# An antibody Fv against a glutamate-rich edge of a UPF0033 protein

How does an antibody hold a surface whose side chains are mostly charged and well hydrated? The target is a UPF0033 domain-containing protein from Carboxydothermus, and the site combines a glutamate-rich strand and loop with a neighbouring helix that carries lysines. Any polar group buried here gives up its water and needs a partner in return. Nothing here is measured: both the structures and the outcomes are computed predictions.

Target sequence: MKVIKTIDLREYVCPMTYVILQAEIANLNSGDKIAAILAGKNTLADVTKSLKMDGHRVEKIEEEGEEIYKIIITVK

Starting Fv: VH: EVQLVESGGGLVQPGGSLRLSCAASGFTFKEDYIHWVRKAPGKGLEWVARIHPSTGFTRYADSVKGRFTISADTSKNTAYLQMNSLRAEDTAVYYCSRGDLSLLIPISYWGQGTLVTVSS VL: DIQMTQSPSSLSASVGDRVTITCRASQDISNWLAWYQEKPGKAPKLLIYSADTLESGVPSRFSGSRSGTDFTLTISSLQPEDFATYYCQQDLNAPLTFGQGTKVEIK

Structure prediction before any mutation:
């Protein structure tokens, strides 16, 4: 599983968090893997729900610090 | 079948130390949360600590912070709770439990528990 | 820390009764609340997570709901095997905190 980009989204709150992630994904190809760093469980849940609704795969979720989550996404 | 088997409980004097073990099987140990939750006699449930074995990141209840250390050995699929500076109020049945991080389910499976008695 | 205030502390009910147990969070926890059932000599069992999602294998007579920071567990028609102690737990932030428990006893 080779991640080609990691984006830090911890400073944002939804819906802006997902808007920025969508913009990054739009520059990628189907099957590419991108990581996102998210703050808080609410943002984690909202972002993962939105990714699945858009057809992307959430491959892995890791807690790396106090309320800090890293997710690995495979682009549709 | 998912299994969590606690061991290492016993009688210990105040100020003493004890190490609990939680042997896990039937799931991908390193990808889930492992928790310790305790139930003191006549009291309700109290969350104690958790670890994400993949990253080693840990969290603790304030009541045990600085005295207890949760750890994991992914090669043995085993989590540990090192309990130091034990107090009478630490007397409880200690449960090891599993949380499913990918489904955001908090605590879904529980072991049978192991009794820790802190008494002089 | 987020405090969970559970009520009542105990109740008596008959088989077939509708039973309602409530928890109130000290702050907004969104839907991050779980309900557990505990029977004497046994480990707790997850009933509901995310406030209203039934865990696999849990009978449909159990349901959960949320109104703001108030959460409710309902047993629509109490069965003999439902006499137990029930706990809510917030799952938003560590330390993960439990309510004090509600003991459901036979009337």
């Amino acid at each position: 599983m080779k991640v080609i980009k990691t984006i830090d989204l911890r400073e944002y709150v939804c819906p802006m968090t997902y808007v920025i992630l969508q913009a990054e994904i739009a520059n990628l190809n189907s099957g590419d893997k991108i990581a996102a760093i998210l703050a808080g469980k609410n943002t984690l849940a909202d972002v993962t729900k939105s990714l699945k609704m858009d057809g992307h795969r959430v491959e892995k979720i890791e807690e790396e610090g106090e309320e800090i989550y890293k997710i690995i996404i495979t682009v549709k | 079948e998912v299994q969590l088997v606690e061991s290492g409980g016993g009688l210990v004097q105040p100020g003493g130390s004890l190490r609990l073990s939680c042997a896990a099987s039937g799931f991908t140990f390193k990808e889930d949360y492992i928790h310790w939750v305790r139930k003191a006699p006549g009291k309700g449930l109290e969350w104690v600590a958790r670890i994400h074995p993949s990253t080693g990141f840990t969290r603790y209840a304030d009541s045990v912070k600085g005295r207890f250390t949760i750890s994991a050995d992914t090669s043995k699929n085993t989590a540990y709770l090192q309990m130091n500076s034990l107090r009478a109020e630490d007397t409880a049945v200690y449960y090891c439990s599993r949380g499913d991080l990918s489904l955001l389910i908090p605590i879904s499976y529980w072991g049978q528990g192991t009794l820790v008695t802190v008494s002089s | 820390d987020i405090q969970m205030t559970q009520s009542p502390s105990s109740l008596s009910a008959s088989v077939g009764d509708r039973v309602t147990i409530t928890c109130r969070a000290s702050q907004d926890i969104s839907n991050w609340l779980a309900w557990y059932q505990e029977k004497p000599g046994k480990a707790p069992k997850l009933l509901i997570y995310s406030a209203d999602t039934l865990e696999s294998g849990v009978p449909s007579r159990f349901s959960g709901s949320r109104s703001g920071t108030d959460f409710t567990l309902t047993i629509s028609s109490l069965q003999p095997e439902d006499f137990a102690t029930y706990y809510c737990q917030q799952d938003l932030n560590a330390p993960l905190t439990f309510g004090q428990g509600t003991k459901v006893e036979i009337k």

Antibody residues are marked HC (heavy chain) or LC (light chain), and unmarked residues belong to the target. Numbering runs sequentially along each chain and follows no antibody scheme. Each variant is built on, and compared with, the best design so far, called the template.

## The acidic strand and its flanks

The first variant combines HC Phe57Arg with LC Ser30Ala. HC Phe57, in CDR-H2, lies along Glu63, Glu64, Gly65 and Glu66, while LC Ser30 only grazes Asn42. Of the two designs, the template is predicted to be the better binder by far. The variant has no reliable placement on the target. Arginine complements the local charge, but may be a poor substitute for a flat ring against this stretch, although the two changes cannot be separated.

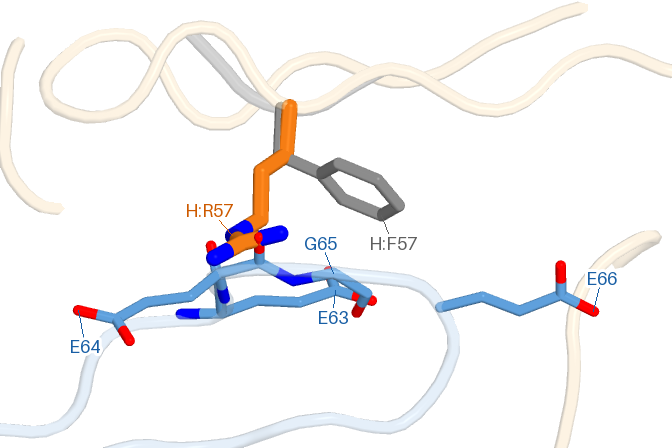
HC Phe57Arg laid onto the template's pose beside Glu63 to Glu66, with the old side chain gray, the new one orange and target residues blue. Here and below, any dashes link polar atoms that lie close in one sampled model; the text counts only contacts that most of the models share.

HC Leu101Lys comes together with LC Asn93Arg. The leucine, in CDR-H3, rests against Ile61, and the asparagine brushes Glu67. The pair greatly reduces predicted affinity, and the complex is too uncertain to show new contacts. Both changes bring positive charge toward an acidic region, but the lysine also puts a charge where a nonpolar contact was, which may be costly.

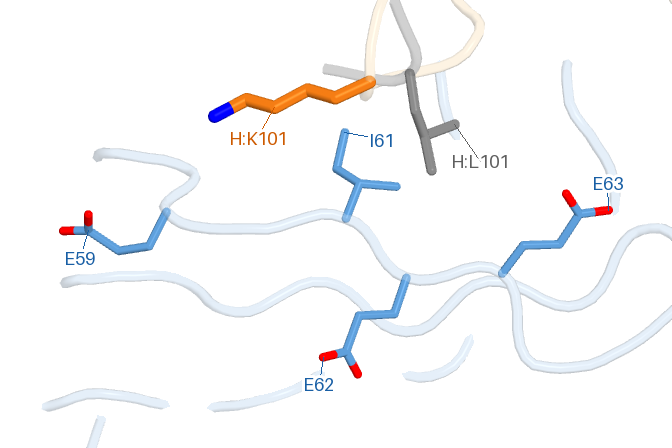
HC Leu101Lys near Glu59, Ile61, Glu62 and Glu63.

HC Leu101Arg changes the same partner of Ile61, this time alone. With this change, modelled affinity falls steeply, and no dependable binding arrangement emerges. The nearby glutamates apparently cannot compensate for replacing a hydrocarbon side chain with a charged one.

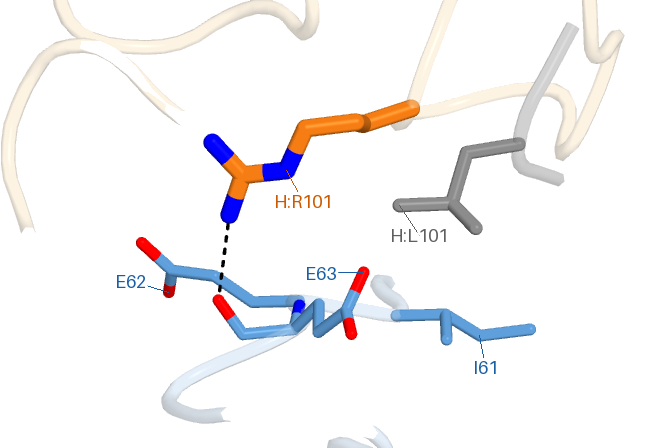
HC Leu101Arg beside Ile61, Glu62 and Glu63.

The next variant carries HC His52Glu and HC Leu104Lys. The histidine leans on Glu62 and hydrogen-bonds to the backbone of Glu63, while the leucine covers Leu44 and Ala45 on the helix. Computed binding comes out far weaker than for the template, with the Fv's position unresolved. Either change could be responsible, since one sets an acid among acids and the other puts a charge on a nonpolar patch.

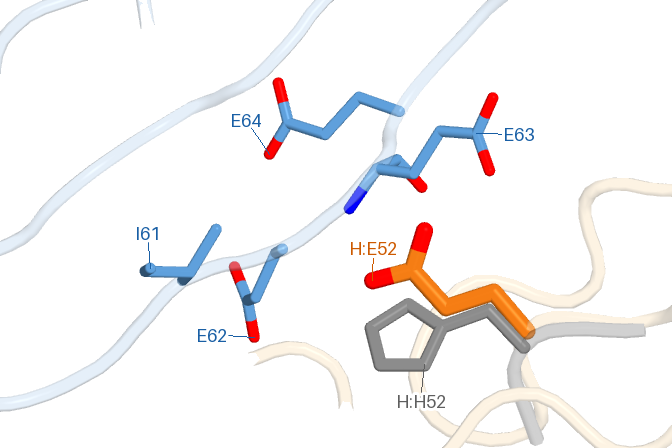
HC His52Glu laid onto the template's pose, with Ile61 to Glu64.

HC Thr55Ile is paired with LC Trp32Phe. The threonine contacts Glu62 and hydrogen-bonds to the Glu63 backbone. The tryptophan sits against Lys41 and Ala45 and hydrogen-bonds to Asn42. Between template and variant, the prediction strongly favors the template. The variant's pose is uncertain. Each change removes a side-chain hydrogen-bonding group, and this comparison cannot say which loss matters.

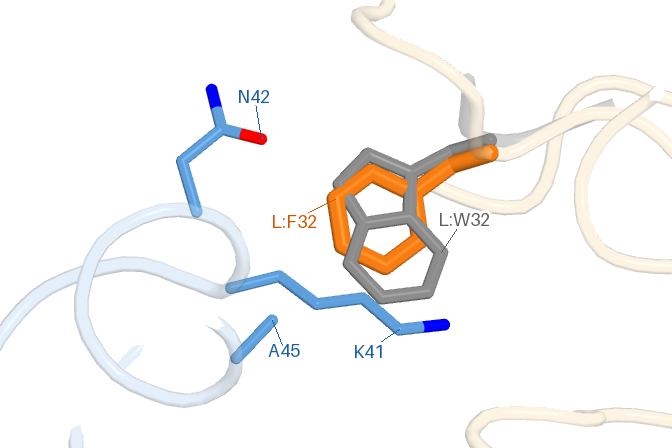
LC Trp32Phe laid onto the template's pose, with Lys41, Asn42 and Ala45.

HC Phe57Ser takes away the ring that spans Glu63 to Glu66. The substitution reduces expected affinity and leaves no trustworthy model of the complex. Serine is too small to cover that stretch. Taken with the arginine variant, this suggests that a broad, flat surface is what the position supplies.

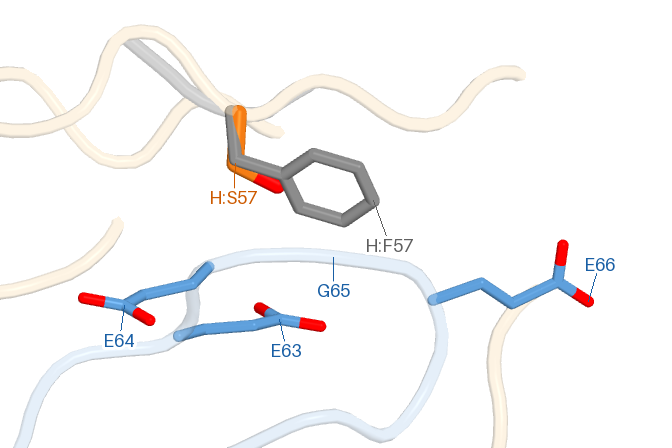
HC Phe57Ser laid onto the template's pose, along Glu63 to Glu66.

HC Leu101Phe and LC Asn93Gln enlarge, respectively, the residue against Ile61 and the one skimming Glu67. Where both are made, predicted affinity drops sharply, and the Fv finds no well-defined seat. Each change keeps the general polarity of its position, so size or shape is the likelier problem.

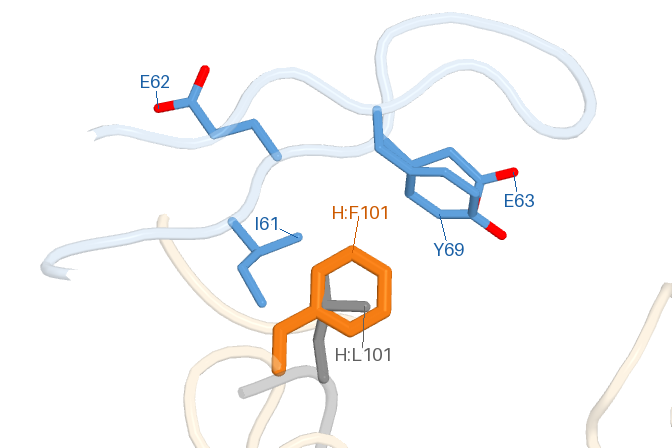
HC Leu101Phe with Ile61, Glu62, Glu63 and Tyr69.

HC Tyr33Lys replaces a CDR-H1 ring that both lies against Glu63 and hydrogen-bonds to it. Modelled binding comes out weaker than for the template, and the variant's contacts cannot be read reliably. Lysine could in principle pair with Glu63, but that glutamate already has a salt bridge to HC Arg50. A second, flexible cation probably offers less than the rigid phenol does.

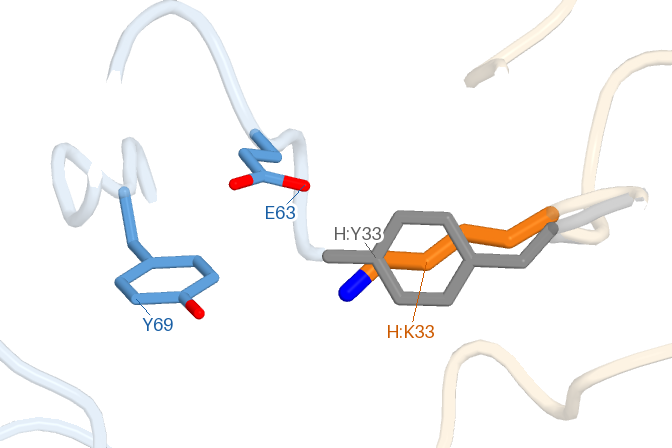
HC Tyr33Lys laid onto the template's pose, near Glu63 and Tyr69.

HC Leu101Phe now appears by itself, opposite Ile61. Of the two designs, the template is expected to bind much better. Again the placement is unreliable. The phenylalanine is thus enough to cause a large predicted loss without LC Asn93Gln, and being hydrophobic seems insufficient here if the shape is different.

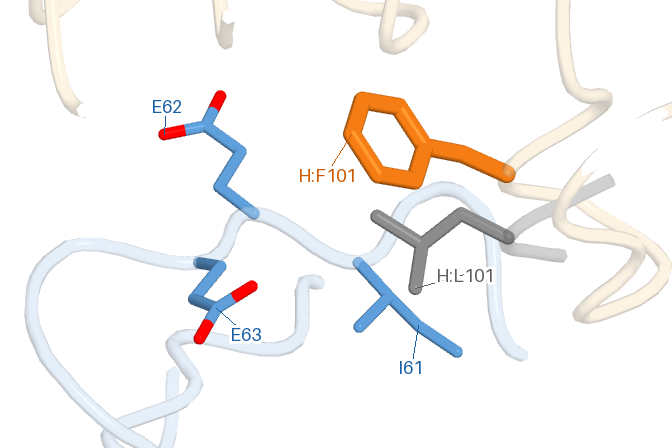
HC Leu101Phe beside Ile61, Glu62 and Glu63.

## The strand backbone and Ile61

HC His52Gln alters the residue that touches Glu62 and bonds to the Glu63 backbone. The substitution greatly enhances predicted affinity, and this variant becomes the template. HC Gln52 hydrogen-bonds to the backbone of both Ile61 and Glu63. A neutral amide carries a donor and an acceptor, which likely suits the exposed edge of a strand. Glutamate, seen earlier in a paired change, has similar reach but is charged and cannot donate.

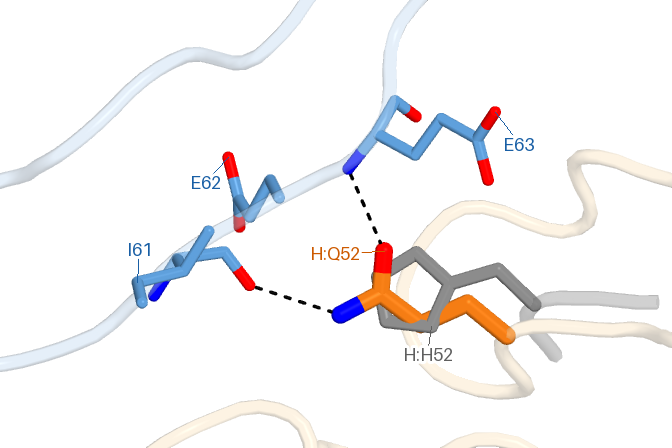
HC His52Gln alongside Ile61, Glu62 and Glu63.

On this template, HC Leu101Trp puts the largest aromatic side chain in place of the leucine touching Ile61. Where this change is made, computed affinity slips. The pose shifts, and the tryptophan lies against Val58 instead. The indole probably does not fit the leucine's space, and its new contact does not appear to repay the rearrangement.

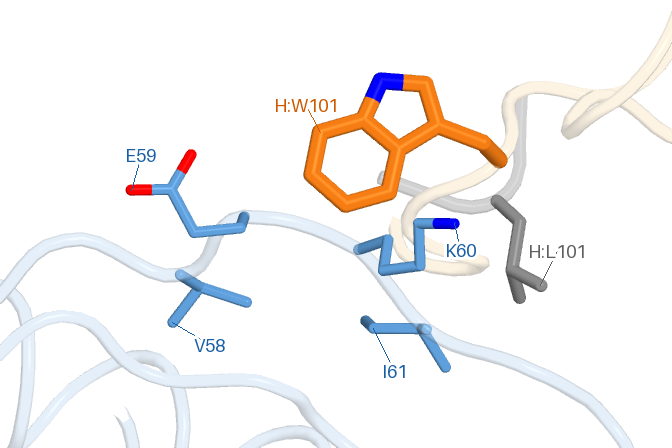
HC Leu101Trp with Val58, Glu59, Lys60 and Ile61.

HC Leu101Ile is combined with LC Trp32Phe, changing the partner of Ile61 and the ring over Lys41, Asn42 and Ala45. Predicted binding comes out about equal to the template, which is retained. The isoleucine still meets Ile61, and the phenylalanine touches the same helix residues without the hydrogen bond to Asn42. Both look like workable substitutes, at least together. This casts suspicion on HC Thr55Ile in the earlier pairing, though the template has changed since then.

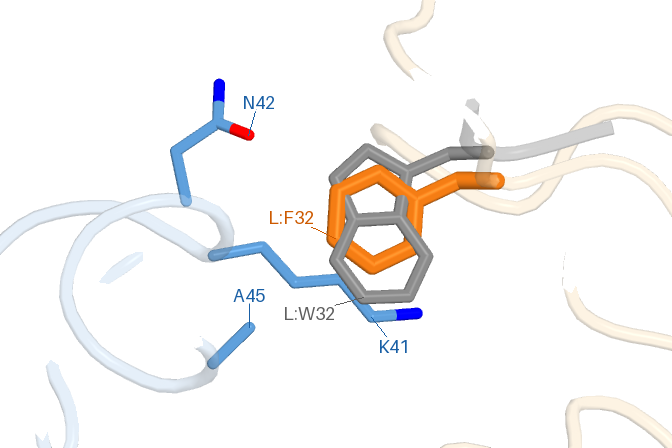
LC Trp32Phe against Lys41, Asn42 and Ala45.

HC Ser102Gln lengthens a CDR-H3 residue that makes only glancing contact with Lys52 and Ile61. Of the two designs, the variant is the better predicted binder, and it becomes the template. HC Gln102 lies against Lys60 and Ile61 and hydrogen-bonds to the Ile61 backbone. The extra length seems to let another amide reach the strand's main chain while adding contact along the way.

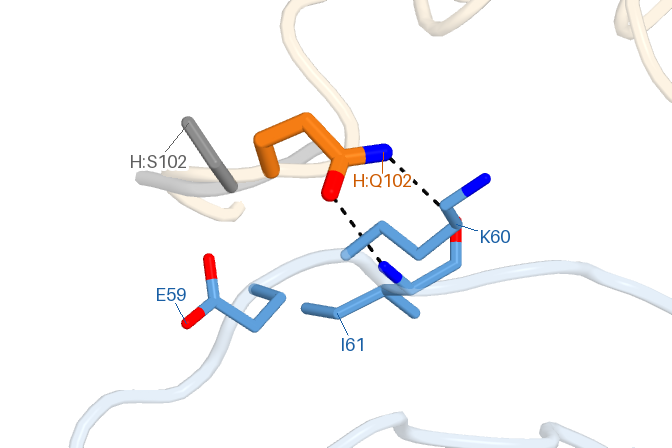
HC Ser102Gln beside Glu59, Lys60 and Ile61.

## The lysines and the surrounding loops

HC Glu31Asp and HC Gly99Glu are made together. The old glutamate just reaches Lys60, and the glycine has no lasting contact with the target. The pair enhances modelled affinity, and both changes pass into the template. HC Asp31 forms a salt bridge with Lys60, and HC Glu99 forms one with Lys41. HC Lys30 also ends up near Lys60, a potentially repulsive approach. The new ion pairs plausibly outweigh it, but neither change can be credited alone.

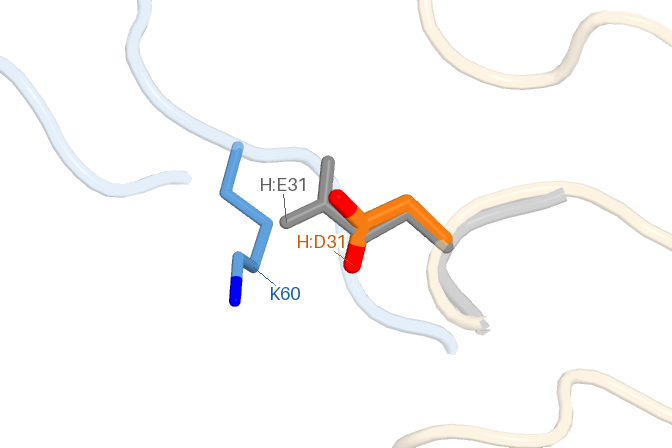
HC Glu31Asp next to Lys60.

LC Asn31Phe changes a CDR-L1 residue that has no steady contact with the target. Where it is made, predicted affinity is essentially preserved, and the template stays. The phenylalanine makes no consistent contact either, so the ring presumably has nothing within reach to bury.

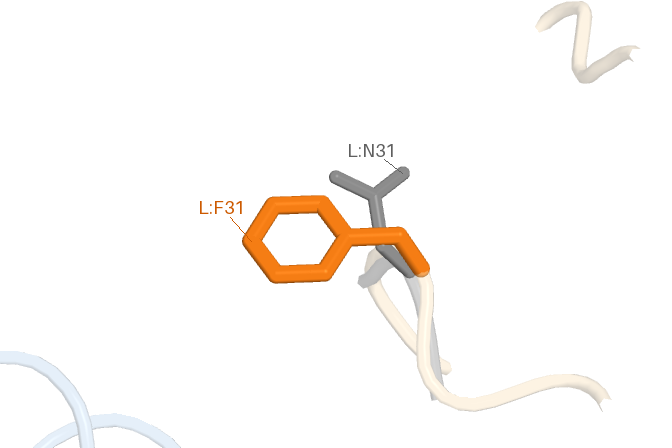
LC Asn31Phe, with no target residue close enough to be drawn.

HC Leu101Thr puts a smaller, partly polar side chain opposite Ile61. Computed binding comes out far weaker than for the template. The threonine scarcely reaches Ile61, and neighbouring HC Gln102 loses both its contact with that residue and its backbone hydrogen bond. A medium-sized aliphatic group at HC 101 appears to steady this part of the loop as well as making its own contact.

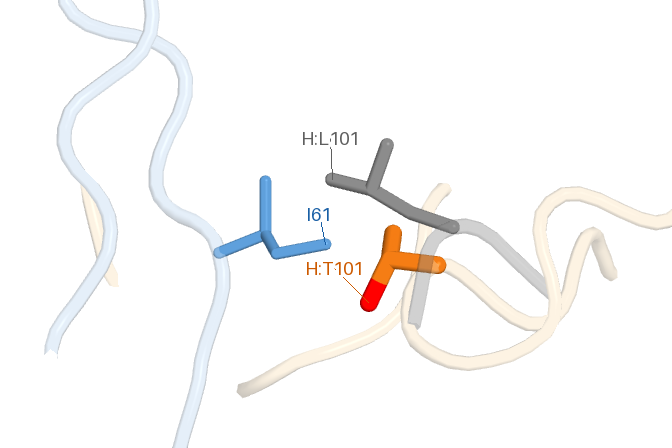
HC Leu101Thr opposite Ile61.

HC Thr55Asp changes a residue that, in the present template, rests against Glu62. Of the two designs, the template is by far the better predicted binder. No credible pose is obtained for the variant. Repulsion from Glu62 and Glu63 is a likely cause. Since the isoleucine-containing pair also fared badly, the position may need threonine's particular mix of small size and neutral polarity.

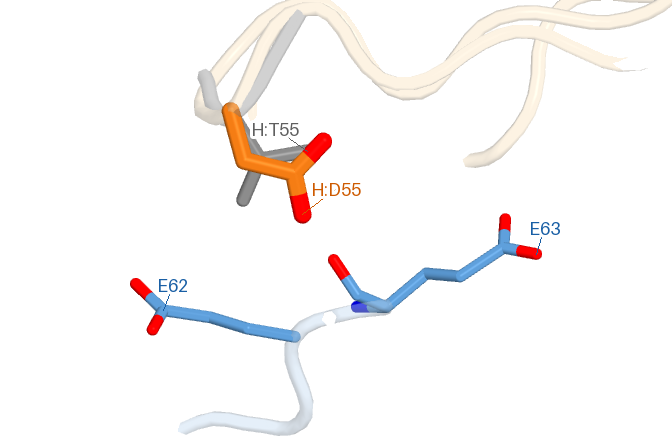
HC Thr55Asp laid onto the template's pose, near Glu62 and Glu63.

LC Asn93Ser shortens a CDR-L3 residue that now sits against Glu67. The substitution reduces predicted affinity, so the template is kept. Serine makes only marginal contact with Glu67. Elsewhere, HC Asp31 loses its salt bridge to Lys60, and HC Gln102 loses its contact and hydrogen bond with Ile61. The asparagine may help set the Fv's orientation, but the local contacts do not explain these distant losses.

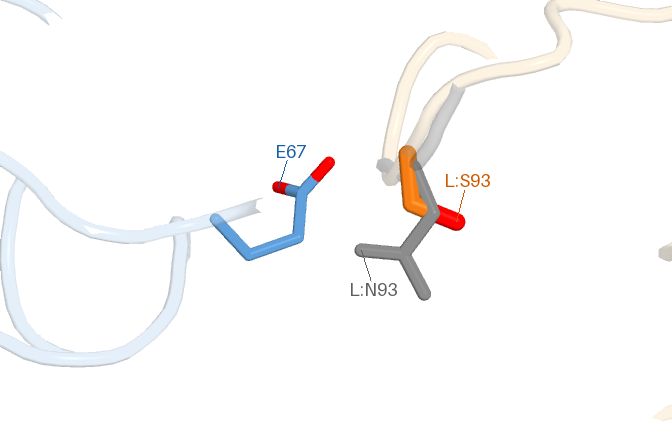
LC Asn93Ser beside Glu67.

## What the site asks of a binder

The best design carries HC Glu31Asp, HC His52Gln, HC Gly99Glu and HC Ser102Gln, with the light chain unchanged. It is predicted to bind far better than the starting Fv, and its interface is modelled with confidence.

Final Fv: VH: EVQLVESGGGLVQPGGSLRLSCAASGFTFKDDYIHWVRKAPGKGLEWVARIQPSTGFTRYADSVKGRFTISADTSKNTAYLQMNSLRAEDTAVYYCSREDLQLLIPISYWGQGTLVTVSS VL: DIQMTQSPSSLSASVGDRVTITCRASQDISNWLAWYQEKPGKAPKLLIYSADTLESGVPSRFSGSRSGTDFTLTISSLQPEDFATYYCQQDLNAPLTFGQGTKVEIK

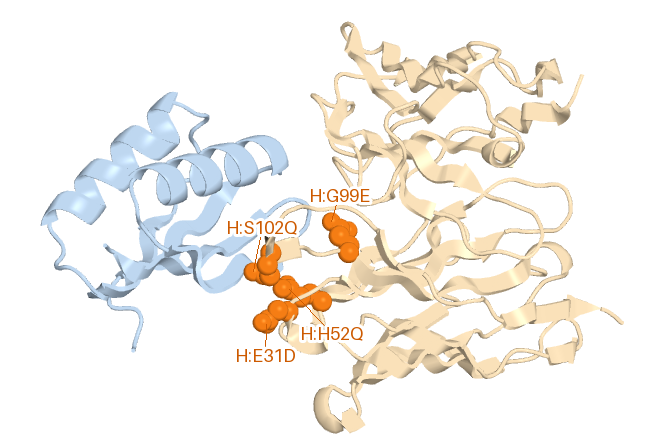
The whole final complex, with the target pale blue, the Fv pale orange and side chains that differ from the start shown as orange spheres.

The predictions favor engaging the strand through its backbone. Glutamines at HC 52 and HC 102 reach the main chain of Ile61 and, for HC 52, Glu63, and each improves predicted binding as a single change. Beside them, HC 101 needs a medium-sized aliphatic side chain against Ile61: leucine, or probably isoleucine. Charged, aromatic and smaller polar replacements all fare worse.

Along the acidic stretch, the models favor keeping the rings of HC Tyr33 and HC Phe57, the small neutral HC Thr55, and LC Asn93 against Glu67. On the helix, the design retains nonpolar HC Leu104 over Leu44 and Ala45 and an aromatic ring at LC 32, where phenylalanine may serve as well as tryptophan.

Charge is favored where it has a specific partner. HC Arg50 pairs with Glu63, and HC Arg59 with Glu66 and Glu67. HC Asp31 meets Lys60, while HC Glu99 and LC Asp91 meet Lys41. The predictions argue against placing acids beside Glu62 and Glu63, and against trading well-fitted rings or leucines for lysine or arginine simply because the surface is acidic.